# Editing a minibinder against a TfoX N-terminal domain protein

The target was a bacterial TfoX N-terminal domain-containing protein, possibly just one domain of it.

Target sequence: MDAADRLAALADALAGEPGVTPPDTSGPRRFGSRALKVDGAAFAMVVRGALVLTLPADRVAGLLADGRGGPFGGRGRPYREWVALADGEPDTDLPLAREALAFTRTRRGAVP

The starting design was a 74-residue minibinder: QKIDLSEAEVRAIIERIRREVEREIARTGDSNAVLERFQERYLDLLGGLLSDDSLQEFQRYFMNEIIAKYYVDQ

The predicted pose of the binder on its target:
Amino acid sequence: MDAADRLAALADALAGEPGVTPPDTSGPRRFGSRALKVDGAAFAMVVRGALVLTLPADRVAGLLADGRGGPFGGRGRPYREWVALADGEPDTDLPLAREALAFTRTRRGAVP
Amino acid sequence: QKIDLSEAEVRAIIERIRREVEREIARTGDSNAVLERFQERYLDLLGGLLSDDSLQEFQRYFMNEIIAKYYVDQ
Repeated sequence: MDAADRLAALADALAGEPGVTPPDTSGPRRFGSRALKVDGAAFAMVVRGALVLTLPADRVAGLLADGRGGPFGGRGRPYREWVALADGEPDTDLPLAREALAFTRTRRGAVP
Repeated sequence: QKIDLSEAEVRAIIERIRREVEREIARTGDSNAVLERFQERYLDLLGGLLSDDSLQEFQRYFMNEIIAKYYVDQ
């Protein structure tokens, strides 16, 4: 199951959540077409064939340490709050995506 | 000694970068290559200059206002 299929499954599972907008895969080449968002903020994306999620920095570090994901971003400076999920772990995608959704909602709700 | 930026200053830097990204995409026609190049450049540059908190805030806006907006699935 490739990253695009995994993102589509997450979008289906989370479609009922308030404020969640699915990736736009309709039609030809479109900017922003591979992001699942809540209230306009992306929390799950497909980039370069990897499914990436935003999570608290400590959670990202734990997933990296456990081998459940890889760093995402520039060679020397990966994003602290994004992780590229490992292949072959689809059963954990939805729980992690729910964490990412909650994290993104909390950040947006807490920002003055 | 690292630099702390306000949220407004981070947003201003992001908006400037966003305009450069749009110009380069229009010039080259290759949004993903432009995004990869700009990501490497600015994370390296600002990673050496900004405090940890400011870099984290920059990364949040860079992902949401630039990568997520302009990335094109191939």

The site on the target combined a hydrophobic patch (M45, F72, Y79 and W82) with glycine-rich loops and many charged residues, including K37, R48, R75, R77 and E81. The binder met it with its second and third helices and its tail.

All structures and binding effects here came from computation, not measurement. Each mutant was compared with its parent, the best design up to that point.

## 1. Q56→N/A68→W/K69→A

Carrying these third-helix edits, the mutant was predicted to bind far more weakly than the parent, and was discarded. In the parent, Q56 hydrogen-bonded to target E81, A68 rested on target M45, and K69 paired backbones with target G32. The mutant could not be placed reliably. Tryptophan may have been too bulky for alanine's space, though it was not tested alone.

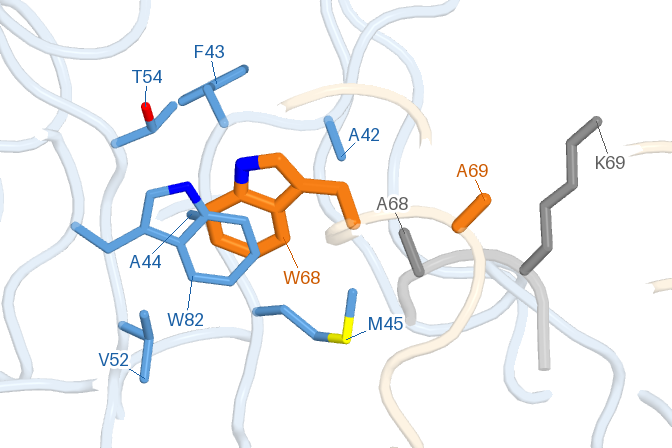
A68→W and K69→A, with old side chains in gray, new ones in orange, and target residues including A42, M45 and W82 in blue. Throughout, dashed lines are the polar contacts of just the one model drawn; the description keeps to bonds found in a majority of the models.

## 2. A33→E/Q39→F/K69→E

With these edits, predicted affinity fell, and the parent stayed. F39 reached target R48 and F72 but gave up glutamine's hydrogen bond to target Y79. E69 added a salt bridge to target K37, while position 33 stayed off the interface. Binder Q56 and Q59 also lost hydrogen bonds, so the losses perhaps outweighed the gains.

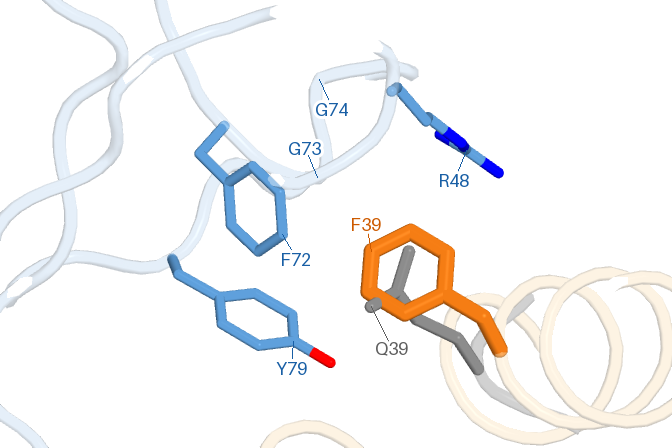
Q39→F beside target R48, F72, G73 and Y79.

## 3. G47→A/Q59→M/V72→L

The model reported greatly impaired binding, so these edits were dropped. A47 lay against target R77, replacing glycine's backbone hydrogen bond. M59 still touched target Y79 but lacked the amide that had bonded to the backbone of target P78 and R80. In the tail, L72 kept target F31 but lost R29, and binder Y71 lost its backbone pairing with target G32.

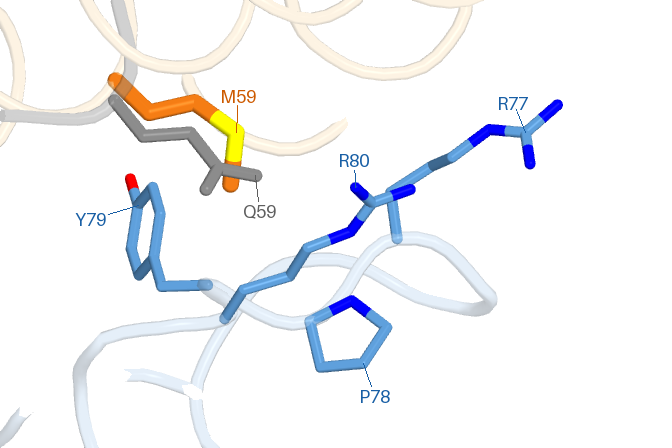
Q59→M beside target P78, Y79 and R80.

## 4. R60→E/V72→L/D73→E

This mutant was expected to be a weaker binder than the parent and was set aside. R60 had formed a salt bridge with target E81, whereas E60 made no lasting contact, plausibly because like charges repel. L72 only grazed target R29, and E73 exchanged a salt bridge with target R34 for contact with target V46.

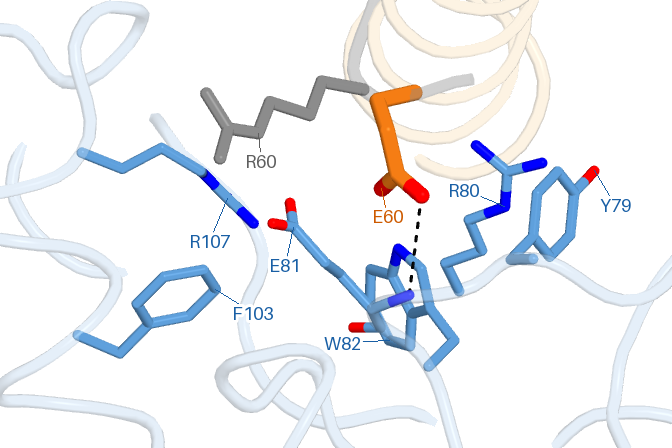
R60→E near target E81, W82 and R107.

## 5. L43→F/F62→M/V72→L

Relative to the parent, which was retained, computed affinity was lowered. F43 added target R77 to its contact with Y79, and M62 sat more firmly against that tyrosine. L72, however, lost target R29. As in both earlier mutants with this leucine, binder Y71 lost its bond to target G32, suggesting a disturbed tail.

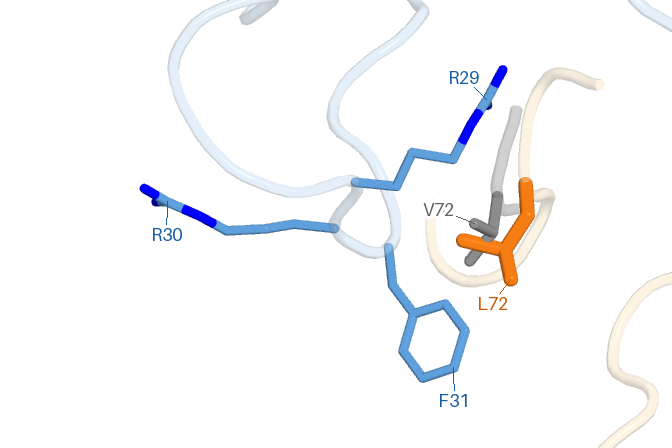
V72→L beside target R29, R30 and F31.

## 6. E40→A/Q56→N/R60→P/K69→F

Modelled binding was severely impaired, and the edits were rejected. No dependable complex emerged. E40 had only brushed the target, but Q56 and R60 had both engaged target E81, and K69's backbone had bonded to target G32. Proline cannot form R60's salt bridge and may also have distorted the third helix.

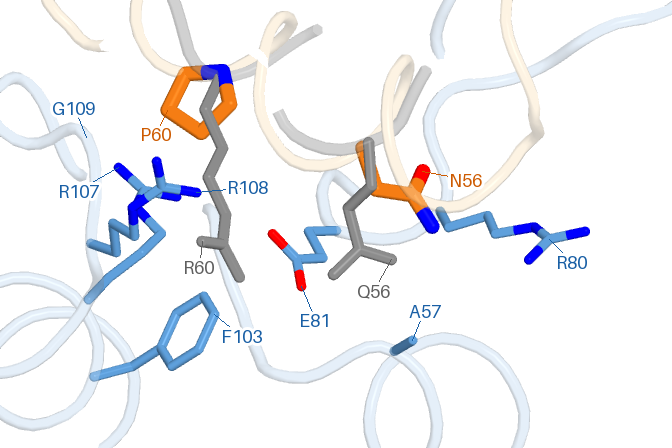
R60→P and Q56→N near target R80, E81 and R107.

## 7. Q39→H/M63→V/D73→E

Carrying these edits, the binder was predicted to be weaker, leaving the parent in place. H39 preserved glutamine's contacts, while E73 left target R34 for V46 and the G49 backbone. M63 had spanned the hydrophobic patch, but the shorter V63 missed target F72, and binder A68 lost target M45. Poorer filling of the patch may have contributed.

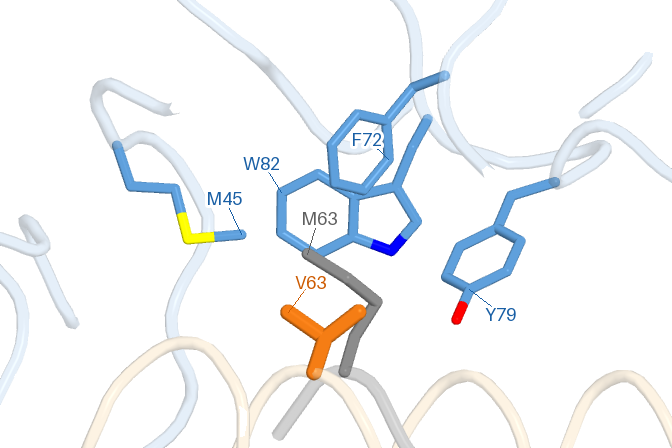
M63→V among target M45, F72, Y79 and W82.

## 8. Q39→V/R60→K/A68→F

Predicted affinity dropped sharply with this combination, and it went no further. Valine could not reproduce Q39's hydrogen bond to target Y79, lysine altered the partner of target E81, and phenylalanine added bulk where alanine had met target M45. Without a trustworthy bound structure, crowding remained a guess.

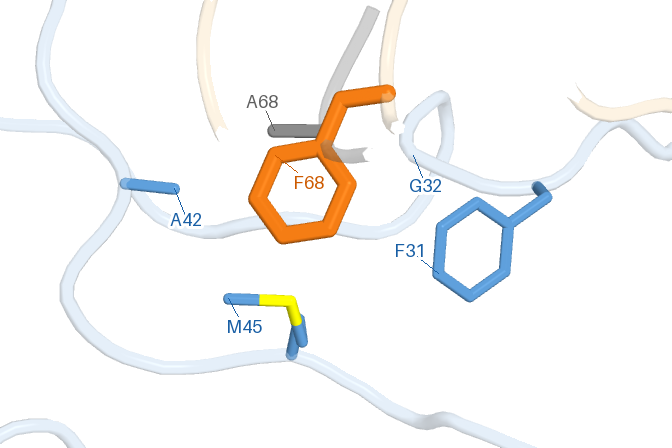
A68→F near target F31, G32, A42 and M45.

## 9. E40→M/L43→I/F62→Q

The model indicated impaired binding, so the parent stood. M40 lost glutamate's faint contact with target G74 and R75. I43 added contact with target R77, and Q62 hydrogen-bonded to target Y79, which phenylalanine had only skimmed. Binder Q39 stopped packing against that tyrosine and Q59 lost its hydrogen bonds, hinting at a poorer local fit.

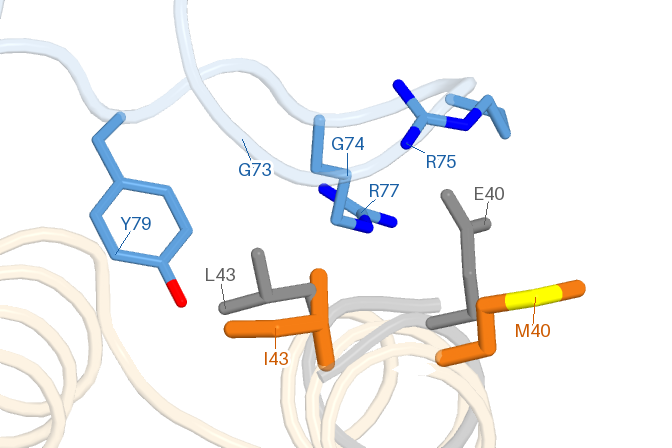
L43→I and E40→M beside target R75, R77 and Y79.

## 10. D52→E/Q56→K/Q59→W/K69→I

This mutant was expected to bind far more weakly than the parent and was discarded. The original residues had contacted target R80, E81, Y79 and G32, respectively, but the mutant's placement was uncertain. Tryptophan may have fitted badly where Q59 had bonded to the target's backbone.

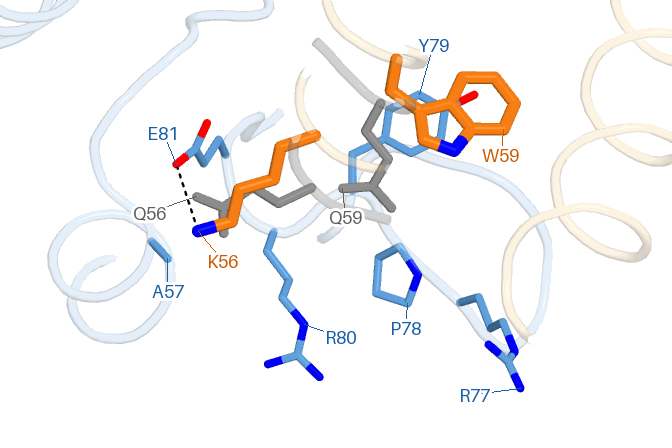
Q59→W and Q56→K near target P78, Y79, R80 and E81.

## 11. E36→L/Q56→A/I67→V

Computed affinity was lower after these edits, and none was kept. L36 could not maintain the salt bridge to target R48, A56 lost the hydrogen bond to target E81, and V67 lost a light touch on target M45. Removing polar contacts without replacement was the likely cost.

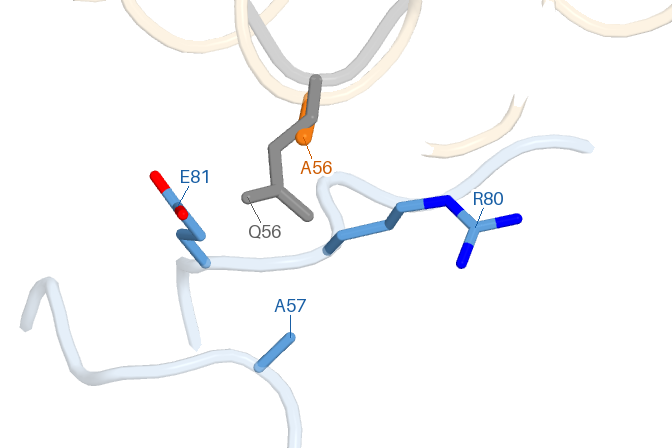
Q56→A beside target A57, R80 and E81.

## 12. Q39→Y/D44→Q/A68→V

The model returned greatly impaired binding, and the parent remained. Q39 had bonded to target Y79, D44 had grazed target G76 and R77, and A68 had met target M45. No reliable structure showed the new contacts, although enlarging position 68 again accompanied a large loss.

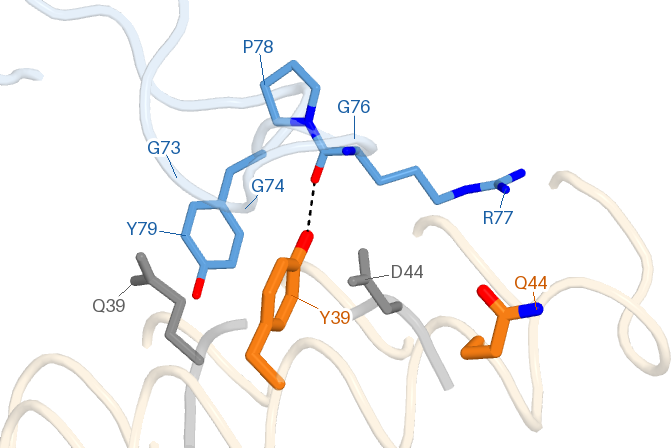
Q39→Y and D44→Q near target G73, G76, R77 and Y79.

## 13. Q39→M/Y42→G/L43→S/K69→Y

Carrying these edits, the mutant was predicted to bind more strongly and became the new parent. M39 left target Y79 and lay against F72 and G73, a reasonable setting for a flexible, nonpolar side chain. S43 traded packing on target Y79 for a backbone hydrogen bond to target R77. Y69 replaced a backbone bond with packing along target R29, F31 and G32. Position 42 made no stable contact before or after.

Elsewhere, binder N64 gained hydrogen bonds to target K37 and G40, and A68 paired backbones with target R34. Together, the gains apparently outweighed hydrogen bonds lost by binder Q56 and Q59, but no single edit could be credited.

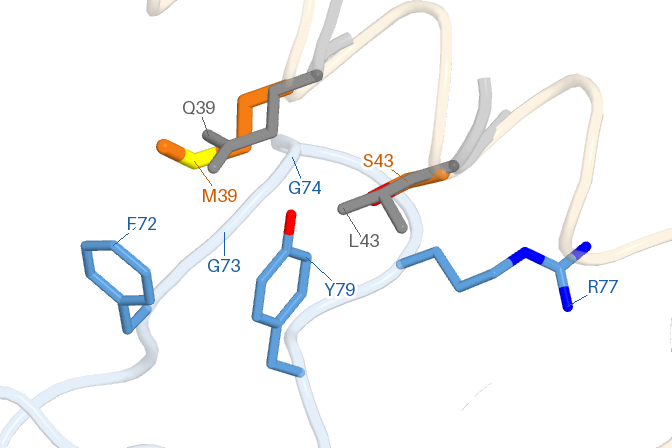
Q39→M and L43→S beside target F72, G73, R77 and Y79.

## 14. I17→V/E40→D/Y71→W

Relative to the new parent, predicted affinity rose, and these edits were carried forward. Where E40 had only brushed target R75, the shorter D40 formed a salt bridge with it and a hydrogen bond to its backbone. W71 kept tyrosine's packing against target V47 and R48 but lost its hydrogen bond, and binder D73 gained contact with target V46. Position 17 stayed outside the interface. Aspartate offered a plausible explanation, though it was never isolated.

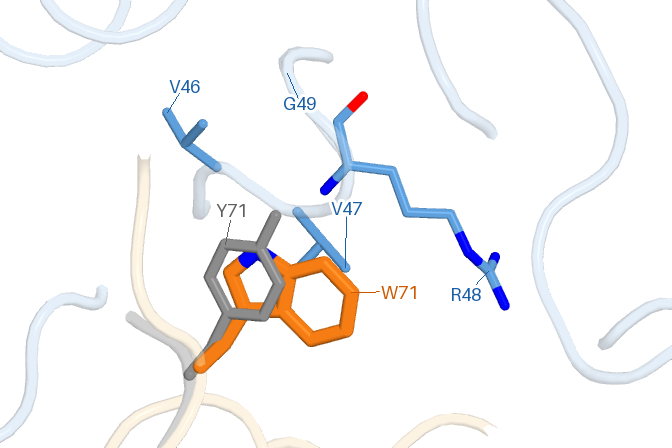
Y71→W beside target V46, V47, R48 and G49.

## 15. R60→K/N64→D/E65→D/A68→I

Modelled binding was severely impaired, so the parent was kept. The binder shifted on the target. K60 lost the salt bridge to target E81 despite retaining a positive charge, and D64 lost the bonds to target K37 and G40. I68 touched target A35 instead of R34 and M45, again suggesting little room there. Position 65 had no lasting contact in either form.

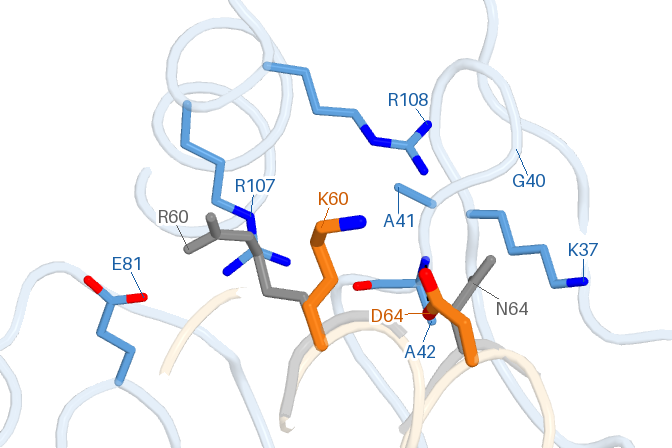
N64→D and R60→K near target K37, G40, A42, E81 and R107.

## 16. S43→T/G47→A/Y69→E/W71→S

With these edits, the binder was expected to be far weaker than the parent and was rejected. T43 bonded to target Y79, which serine only grazed in this parent, while A47 again lost the backbone bond to target R77. E69 gave up packing on target G32 and S33, and S71 left target V47 and R48 for a backbone bond to R34. Losing both aromatic rings probably hurt, as may the broken links from binder R60 and N64 to target E81 and K37.

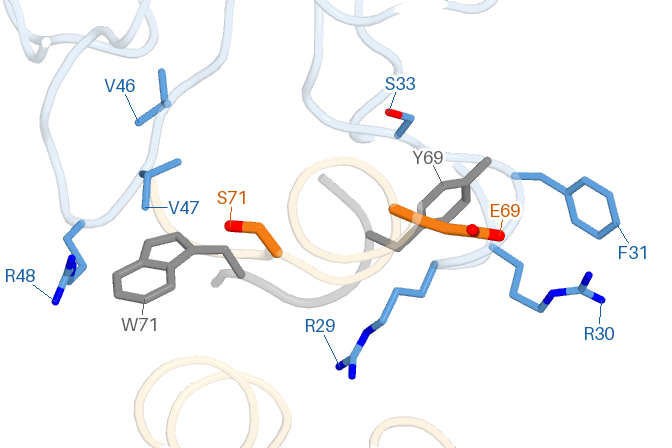
Y69→E and W71→S near target R29, S33, V47 and R48.

## What the target wants

The best design was mutant 14, with a confidently modelled interface and far better predicted binding than the start. It carried I17→V/Q39→M/E40→D/Y42→G/L43→S/K69→Y/Y71→W.

Final sequence: QKIDLSEAEVRAIIERVRREVEREIARTGDSNAVLERFMDRGSDLLGGLLSDDSLQEFQRYFMNEIIAYYWVDQ

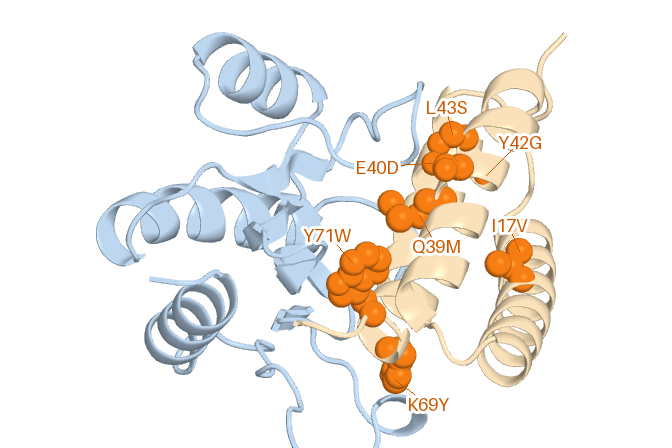
The final complex, with the target in pale blue, the binder in pale orange, and side chains that differ from the start as orange spheres.

Because edits always came in groups, preferences at individual positions remain inferences. The predictions favored flexible, nonpolar side chains on the hydrophobic patch, with binder M63 spanning it and M39 against target F72. They also favored aromatic rings at binder positions 69 and 71, lying along target G32 and S33 and target V47 and R48, respectively.

Around that core, they favored acidic binder residues at 36, 40 and 52, facing target R48, R75 and R80. Arginine at 60 paired with target E81, and asparagine at 64 bonded to target K37 and nearby backbone.

The changes to avoid, on these predictions, were enlarging binder G47 or A68, replacing R60, shortening M63 and putting leucine at 72. Every mutant containing one of them fared worse than its parent, even when it made new contacts elsewhere.